The target is the damage-inducible protein DinB from Flavobacteriaceae, and the binder is a minibinder of 63 residues.

Target sequence: MVKEIASRFREVFLDGTWVANTNYKKVLTNITWQEAKQKEFSANTIALLTFHVNYYVAGVLQVFEGGTLDIKDKFSFDAPEITSEKDWEILRNTLFENSKKLANCIEQLSKKELESIFVDEKYGSHYRNIEGIIEHSYYHLGQISLIKKMIDKTEN

Starting design: SRKELFKALVEIVEEMEELGEYTLLPSPFVKGIAESVGVSEEEMRRLLEEAREYLEELRRRRQ

Predicted complex (target, then binder):
């Protein structure tokens, strides 16, 4: 169970093909910074969605590393502006790096820890929260994938 | 536009099928696409099936 959910987590972000032959690393690496900031097809740009996904990954990672749960949904879209390819590379690579770290943390959980309460009873188990991140991340991967394909189909 | 959307959906299906038969379109992924377009998950799955049928027709014409 622990190794399986850690593997599913890695599939979403880094190396999976099972869901639509895609993952965050595959999609985002093929996106330029101009495409990432483009607003033509969505109010939430690819860059903004990437920030949003990383906000939750990083926030949960902080707890696994011994910190507090500081996530507030109202800040999940408070992204700095992307003004260069470097800015975009840092953002997407931060997501990949945080995802690797969190997957490693998940893999080190005991079965008992996986079933235990995450921070507070209202958040449920560690399993529920990890599953929630996987589901949330696939939701936005669908949006990112569509936006990218829409960009590719415009002739400019 | 609706034409651009359909072409995008065709590309998603085409990419999904590159590895063969063992890839999935699970509910969260489809829900994300559906939300961006303003339709239900059920309707988006219908549109994706239309895109798949279009791809099959194109493949038959190339034979």
């Amino acid at each position: 169970m622990v190794k399986e959910i850690a593997s599913r987590f890695r599939e979403v972000f880094l190396d999976g093909t099972w869901v639509a032959n895609t993952n965050y690393k595959k999609v985002l690496t093929n996106i330029t910074w101009q495409e990432a900031k483009q607003k033509e097809f969505s109010a939430n740009t690819i860059a903004l969605l990437t920030f949003h996904v990383n906000y939750y990954v990083a926030g949960v990672l902080q707890v696994f590393e011994g910190g507090t749960l500081d996530i507030k949904d109202k800040f999940s879209f408070d992204a700095p502006e992307i003004t260069s390819e470097k800015d975009w590379e840092i953002l997407r690579n931060t997501l990949f790096e945080n995802s690797k770290k969190l997957a490693n943390c998940i893999e080190q959980l005991s079965k008992k820890e996986l079933e235990s309460i995450f921070v507070d009873e209202k958040y449920g188990s560690h399993y529920r929260n990890i599953e929630g991140i996987i589901e949330h991340s696939y939701y936005h991967l669908g949006q990112i994938s569509l936006i990218k394909k829409m960009i590719d189909k415009t002739e400019n | 536009s609706r034409k651009e959307l359909f072409k995008a959906l065709v590309e998603i299906v085409e990419e999904m099928e590159e590895l063969g038969e063992y890839t999935l379109l699970p509910s969260p992924f489809v829900k994300g696409i559906a939300e961006s377009v303003g339709v239900s998950e059920e309707e988006m799955r219908r549109l994706l099936e239309e895109a798949r049928e279009y791809l099959e027709e194109l493949r038959r014409r190339r034979q």

Every structure here is a computed model, and the outcomes rest on predicted interface scores, not on measured affinities.

## A8Q

In the first design, A8 in the binder's helix 1 was replaced with glutamine, and the modelled interaction got much weaker. In the baseline, A8 sat against the target's K149 and M150, a small side chain in close quarters. The model did not settle on a reliable placement for Q8, so its new contacts are unknown. Glutamine is both larger and more polar than alanine, and probably suited that spot less well. The baseline stayed as it was.

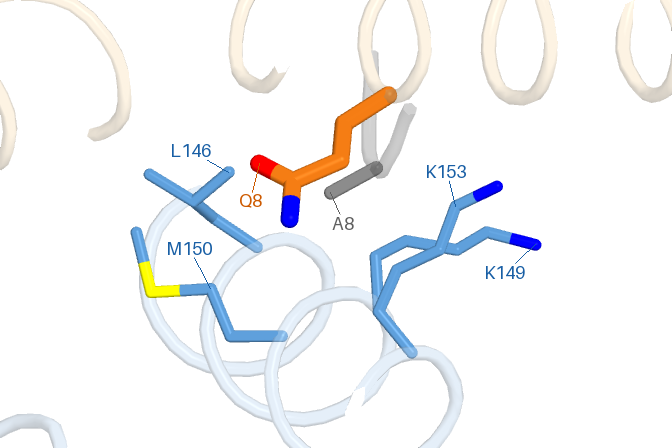
Close-up of A8Q, with the old side chain in gray, the new one in orange and the target's L146, K149, M150 and K153 in blue. Only one of the repeated predictions is pictured each time, with dashes for its possible hydrogen bonds; the description keeps to bonds found in a majority of the models.

## G32A

The next design carried G32A, in the binder's helix 2. This also left the modelled interaction much weaker. G32 had only slight contact with the target's Y139 and Q143, as expected of a residue with no side chain. Alanine adds just one methyl group, but even that may have been too much where the helix runs close to the target. The variant's position was uncertain, so this remains an inference, and the baseline did not change.

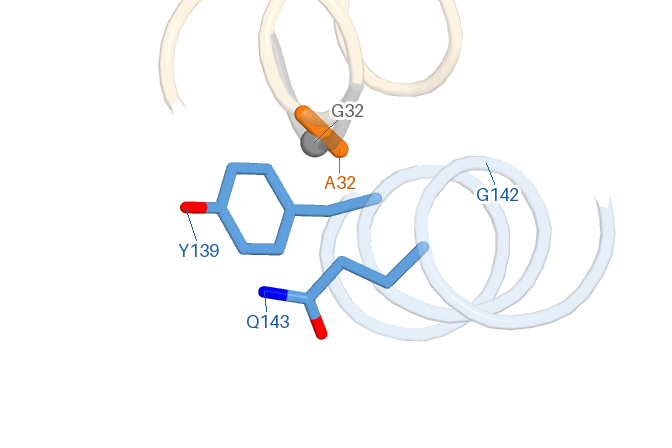
Close-up of G32A beside the target's Y139, G142 and Q143.

## L24I/I33R

Two replacements were made together here, L24I in the loop between the binder's helices and I33R in helix 2. The pair made the modelled interaction much weaker and was dropped. L24 had lain against the target's W18, while its backbone hydrogen-bonded with the backbones of W18 and A20. I33 had rested on the target's G142 and L146. Arginine brings a charge to a place where a greasy side chain had met a leucine, which is a plausible cause. Still, the design cannot show how much each replacement contributed, and its contacts could not be read with confidence.

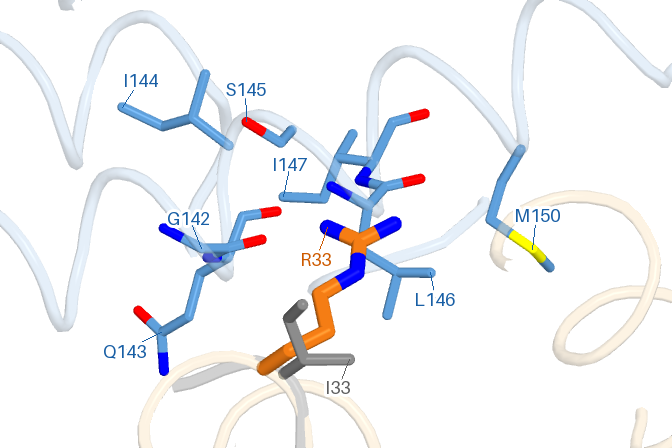
Close-up of I33R, laid onto the earlier design's pose, near the target's G142, Q143, I144, S145, L146, I147 and M150.

## V37K

V37K changed a residue farther along the binder's helix 2, and the modelled interaction became much weaker. V37 had made only light contact with the target's L146. Lysine is longer and carries a positive charge, neither of which suits a place beside a leucine, so a poor match in size and polarity is the likely reason. No trustworthy view of K37 at the interface came out of the model. The baseline kept its valine.

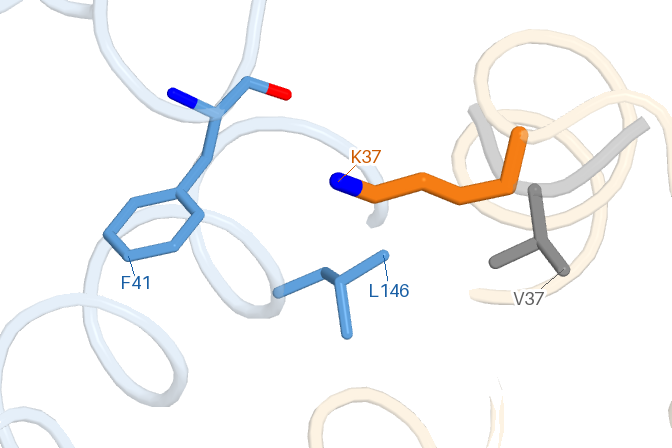
Close-up of V37K, laid onto the earlier design's pose, with the target's F41 and L146.

## E15K

With E15K, in the binder's helix 1, the modelled interaction weakened greatly. In the baseline, the side chain of E15 formed salt bridges with the target's K26 and K149, and its backbone hydrogen-bonded to N21. Lysine reverses the charge, so attraction to two positive residues would turn into repulsion. That is the simplest explanation, although the variant's own contacts could not be determined. E15 was retained.

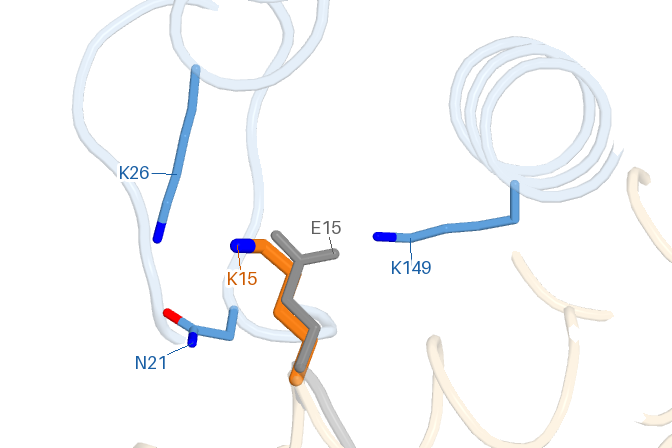
Close-up of E15K with the target's N21, K26 and K149.

## K31F

K31, in the binder's helix 2, was replaced with phenylalanine, and the modelled interaction got weaker, though not drastically so. The lysine had been in contact with the ring of a tyrosine, the target's Y139. An aromatic residue might seem a natural partner for another one, yet the prediction went the other way. Losing the lysine's positive charge may have mattered, but without a dependable pose for F31 the contacts cannot settle the question. The lysine stayed in the baseline.

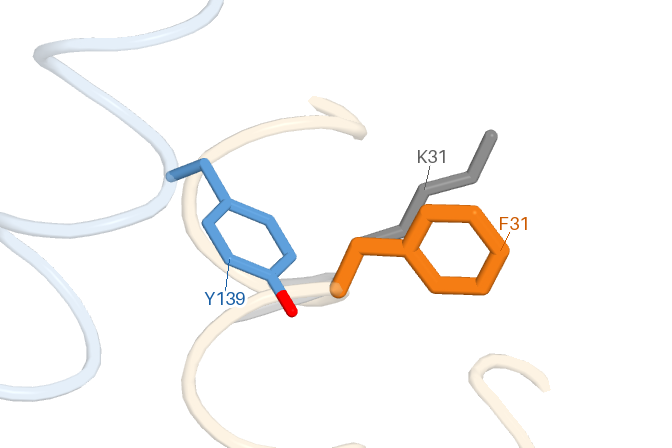
Close-up of K31F next to the target's Y139.

## E18T/G32F

This design combined E18T, near the end of the binder's helix 1, with G32F in helix 2. Together they made the modelled interaction much weaker. E18 had only grazed the target's N21, and G32 had touched Y139 and Q143 just as lightly. Phenylalanine is far bulkier than glycine, so crowding against the target is a reasonable suspicion. E18T also removed a negative charge, however, and the two effects cannot be separated. Neither replacement was carried forward.

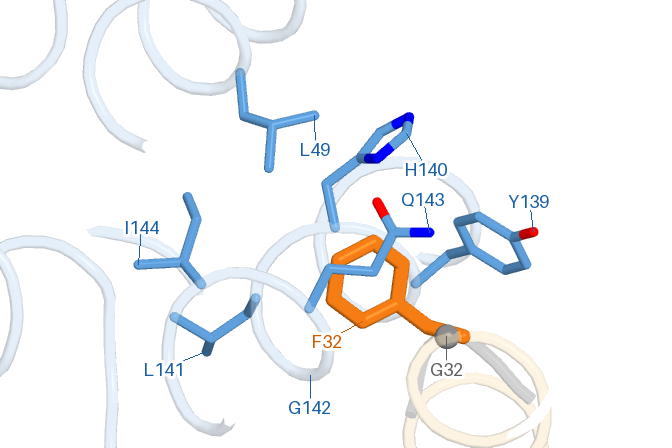
Close-up of G32F, laid onto the earlier design's pose, around the target's L49, Y139, H140, L141, G142, Q143 and I144.

## E18D

E18D was then tried alone, and the modelled interaction was weaker than the baseline's. Aspartate keeps the negative charge of glutamate but is shorter by one carbon. Since E18 had so little contact with the target's N21 to begin with, there was not much direct contact to lose. The shorter reach may have played a part, but the contacts do not really explain the result, and the model was unsure where the variant sat. E18 remained.

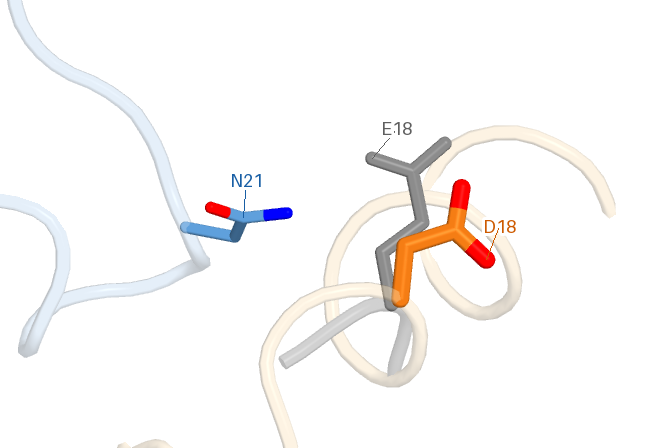
Close-up of E18D near the target's N21.

## A8I

Position 8 in the binder's helix 1 came up again with A8I, which left the modelled interaction much weaker. The alanine had rested against the target's K149 and M150. Isoleucine is greasy, so polarity is not an obvious objection to it, but it is considerably larger than alanine. Lack of room is therefore the likelier problem, and it would apply to glutamine as well. The pose was too uncertain to confirm this, and A8 was kept.

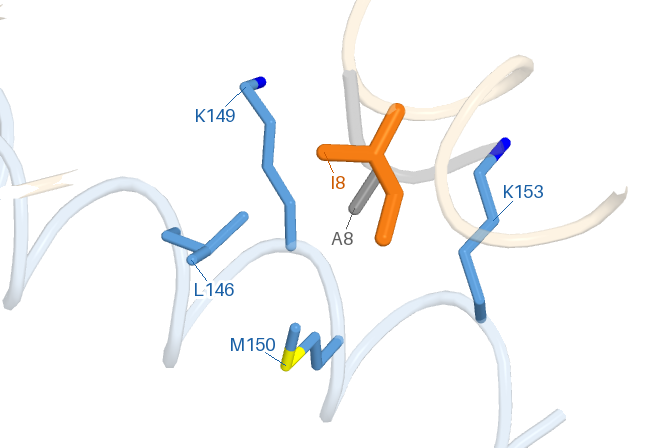
Close-up of A8I with the target's L146, K149, M150 and K153.

## L24V/E35N

L24V in the binder's loop and E35N in its helix 2 were introduced together, and the modelled interaction got stronger. V24 kept the backbone hydrogen bonds with the target's W18 and A20, stayed against W18 and also reached V19. N35 still touched Y139, as E35 had, and added hydrogen bonds to Y139 and Q143. Asparagine's polar, uncharged side chain suits such partners, which may have helped. The two replacements were never tested apart, so the credit belongs to the pair. Both became part of the new baseline.

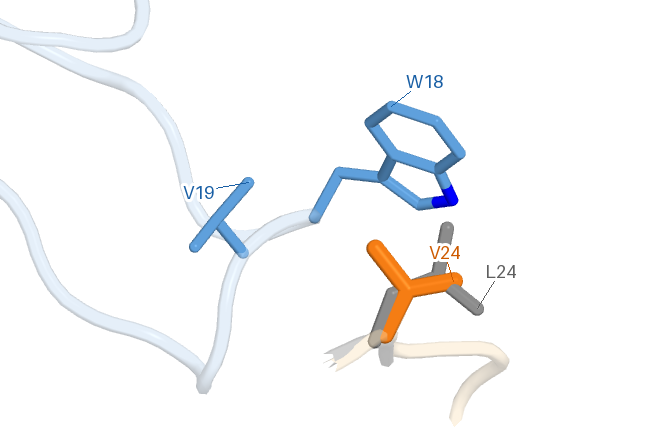
Close-up of L24V with the target's W18 and V19.

## A8Q on the updated baseline

A8Q was repeated on the new baseline, and again the modelled interaction became much weaker. This time the contacts could be read. Q8 still touched the target's K149 and M150, just as A8 had, but its neighbors in helix 1 suffered: L5 lost L146 and M150, and E11 lost its packing against K153. P26 and P28 gained contacts with the target's Y138, and P28 also reached Y139, without making up for the loss. The larger side chain probably disturbed the fit around it. Alanine stayed.

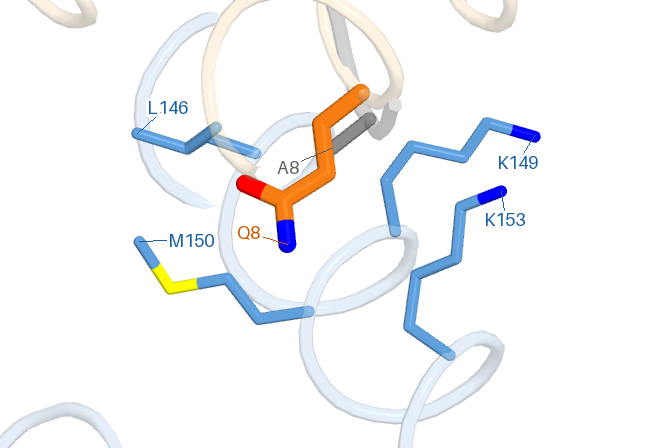
Close-up of A8Q in the updated design, with the target's L146, K149, M150 and K153.

## L5F

L5F, near the start of the binder's helix 1, made the modelled interaction much weaker. Leucine and phenylalanine are both greasy, and F5 held the same two target residues as L5, L146 and M150. The cost appeared elsewhere, as I33 in helix 2 lost its contact with L146. The bulkier ring probably took up space that the two residues had shared around that leucine. The baseline kept L5.

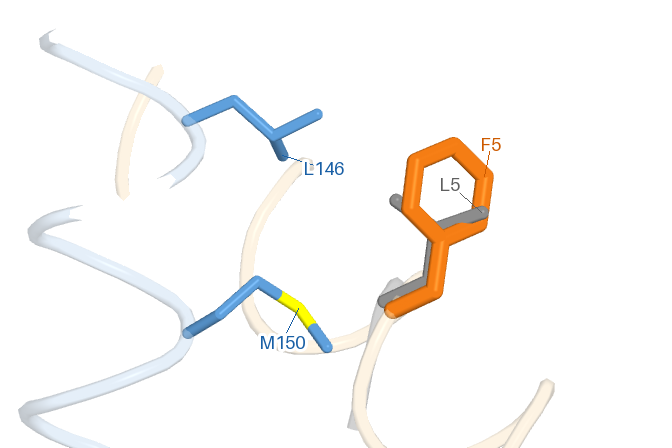
Close-up of L5F against the target's L146 and M150.

## K31E

K31E put a negative charge where the binder's helix 2 meets the target's Y139, and the modelled interaction got weaker. E31 stayed in contact with the tyrosine, so the contact alone was not enough. Like K31F, this replacement removed the lysine's positive charge, and that shared loss is a cautious explanation for both results. K31 was left in place.

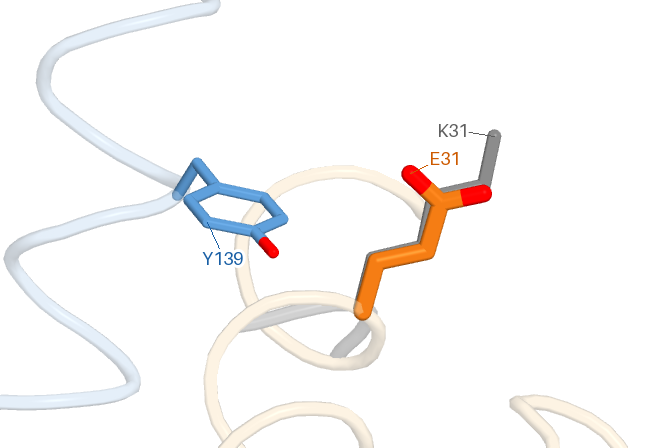
Close-up of K31E beside the target's Y139.

## S36V

Replacing S36 with valine, in the binder's helix 2, made the modelled interaction stronger. The serine had only brushed the target's Q143 and L146. V36 packed firmly against both and added I147. Elsewhere, E4 picked up a contact with T154, while E15 lost its salt bridge with K26. A greasy side chain suits a surface that includes a leucine and an isoleucine, which probably outweighed the lost bridge. S36V joined L24V and E35N in the baseline.

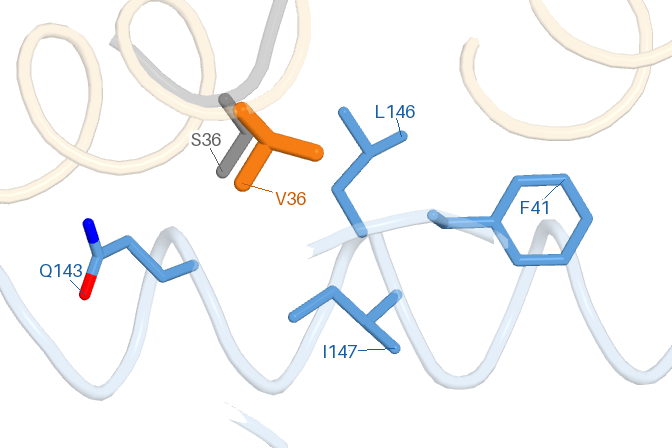
Close-up of S36V with the target's F41, Q143, L146 and I147.

## E17M

E17M, in the binder's helix 1, gave a weaker modelled interaction. Neither the glutamate nor the methionine had any steady contact with the target, so the changes were all indirect. L19 gained W18 and P28 gained Y138, but E4 lost T154, Y22 lost W18, and V24 lost one of its backbone hydrogen bonds, the one with W18. Why a replacement at this distance would cause these shifts is not clear from the contacts. E17 was kept.

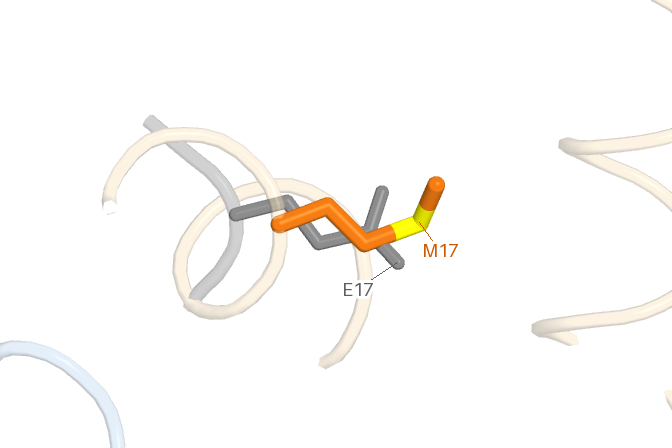
Close-up of E17M, where no target residue is near enough to be drawn.

## V37L

V37L, in the binder's helix 2, made the modelled interaction much weaker. Taken alone, L37 had more contact than V37, since it packed against the target's L146 where valine had touched it only lightly. In exchange, E4 lost T154 and L5 lost that same L146. The longer side chain seems to have claimed a place already in use. The baseline held on to V37.

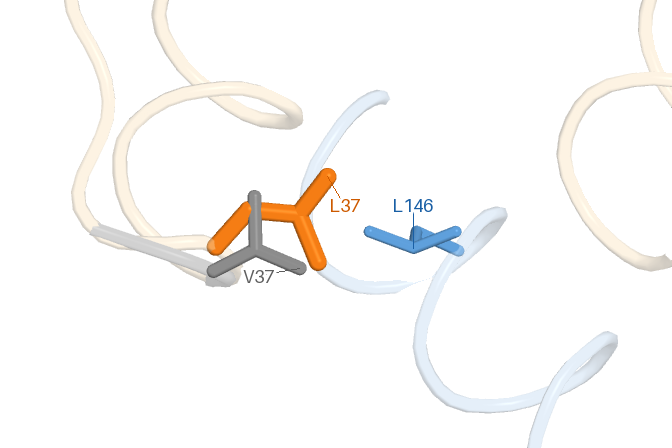
Close-up of V37L against the target's L146.

## V37A

V37A reduced the side chain at the same position, and the modelled interaction got stronger. A37 touched the target's L146 as lightly as V37 had, and E4 lost its contact with T154, so no new contact accounts for the gain. Relief from crowding is a fair inference, and it agrees with the poor results for the longer lysine and leucine. V37A entered the baseline alongside L24V, E35N and S36V.

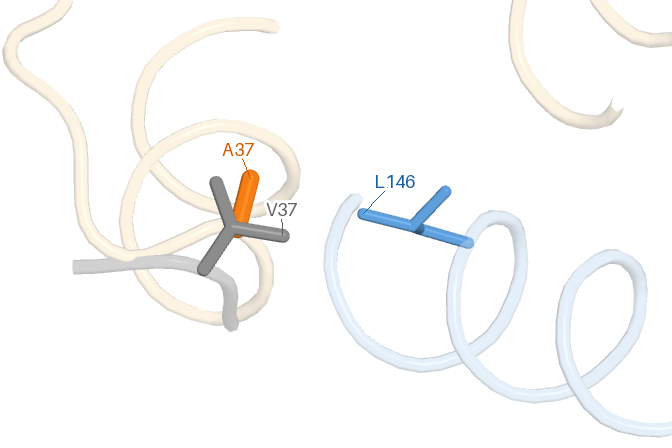
Close-up of V37A near the target's L146.

## P28D

P28D, at the start of the binder's helix 2, weakened the modelled interaction. P28 had sat against the target's E135. D28 touched E135, Y138 and Y139, so it had more neighbors, but it placed a negative charge close to another one. That repulsion is the likeliest reason. Gains elsewhere, including a salt bridge between E18 and K26 and new contacts from P26 to A20 and Y138, came with losses: L5 let go of M150, and Y22 and T23 both let go of W18. The proline stayed.

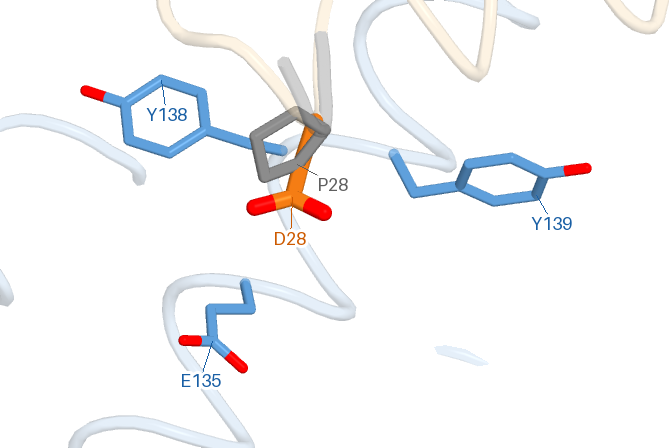
Close-up of P28D with the target's E135, Y138 and Y139.

## P28A

With P28A, the modelled interaction was essentially unchanged. A28 kept the contact with the target's E135 and added one with Y139. Alanine, like proline, is small and uncharged, which fits with the lack of any real difference. As there was no gain, the baseline kept P28.

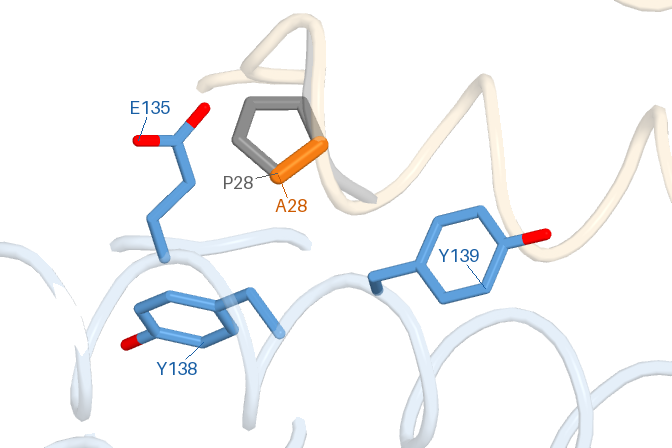
Close-up of P28A with the target's E135, Y138 and Y139.

## Where the design ended up

The best design carried L24V, E35N, S36V and V37A, and its modelled interaction was much stronger than the starting design's.

Final design: SRKELFKALVEIVEEMEELGEYTVLPSPFVKGIANVAGVSEEEMRRLLEEAREYLEELRRRRQ

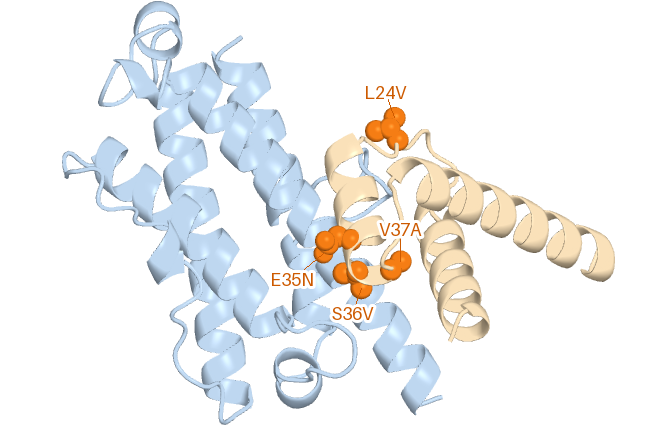
The whole final complex, with the target in pale blue, the binder in pale orange and the side chains that differ from the start as orange spheres.

## What this target wants from a binder

The predictions favor a binder whose two helices share the target's L146 without crowding it. L5, I12, I33 and V36 all meet that leucine in the final model. Greasy side chains suit it, but size matters: phenylalanine at position 5 was predicted to be worse, as was leucine at position 37, where alanine did best.

Small residues are favored where the helices run close to the target. Position 8 should stay alanine, since both glutamine and isoleucine were predicted to be much worse. Position 32 should stay glycine. Alanine alone did badly there, and phenylalanine did too, though only alongside E18T.

Charge should answer the target's lysines. Glutamate at position 15 faces K149, and at position 11 it faces K149 and K153. Reversing the charge at 15 was costly in the predictions, while 11 was never varied. Lysine is the best residue tried at position 31, beside Y139. Near E135, position 28 tolerates proline or alanine, but a negative charge is best avoided.

In the loop, valine at position 24 keeps the backbone hydrogen bonds to W18 and A20, and asparagine at position 35 bonds with Y139 and Q143. These two are favored as a pair, with their separate shares unknown. Arginine at position 33 looks unwise, though it was tried only together with L24I. Finally, positions 17 and 18 deserve care despite having little or no contact with the target, because the replacements tried there were predicted to weaken the interaction for reasons the contacts do not explain.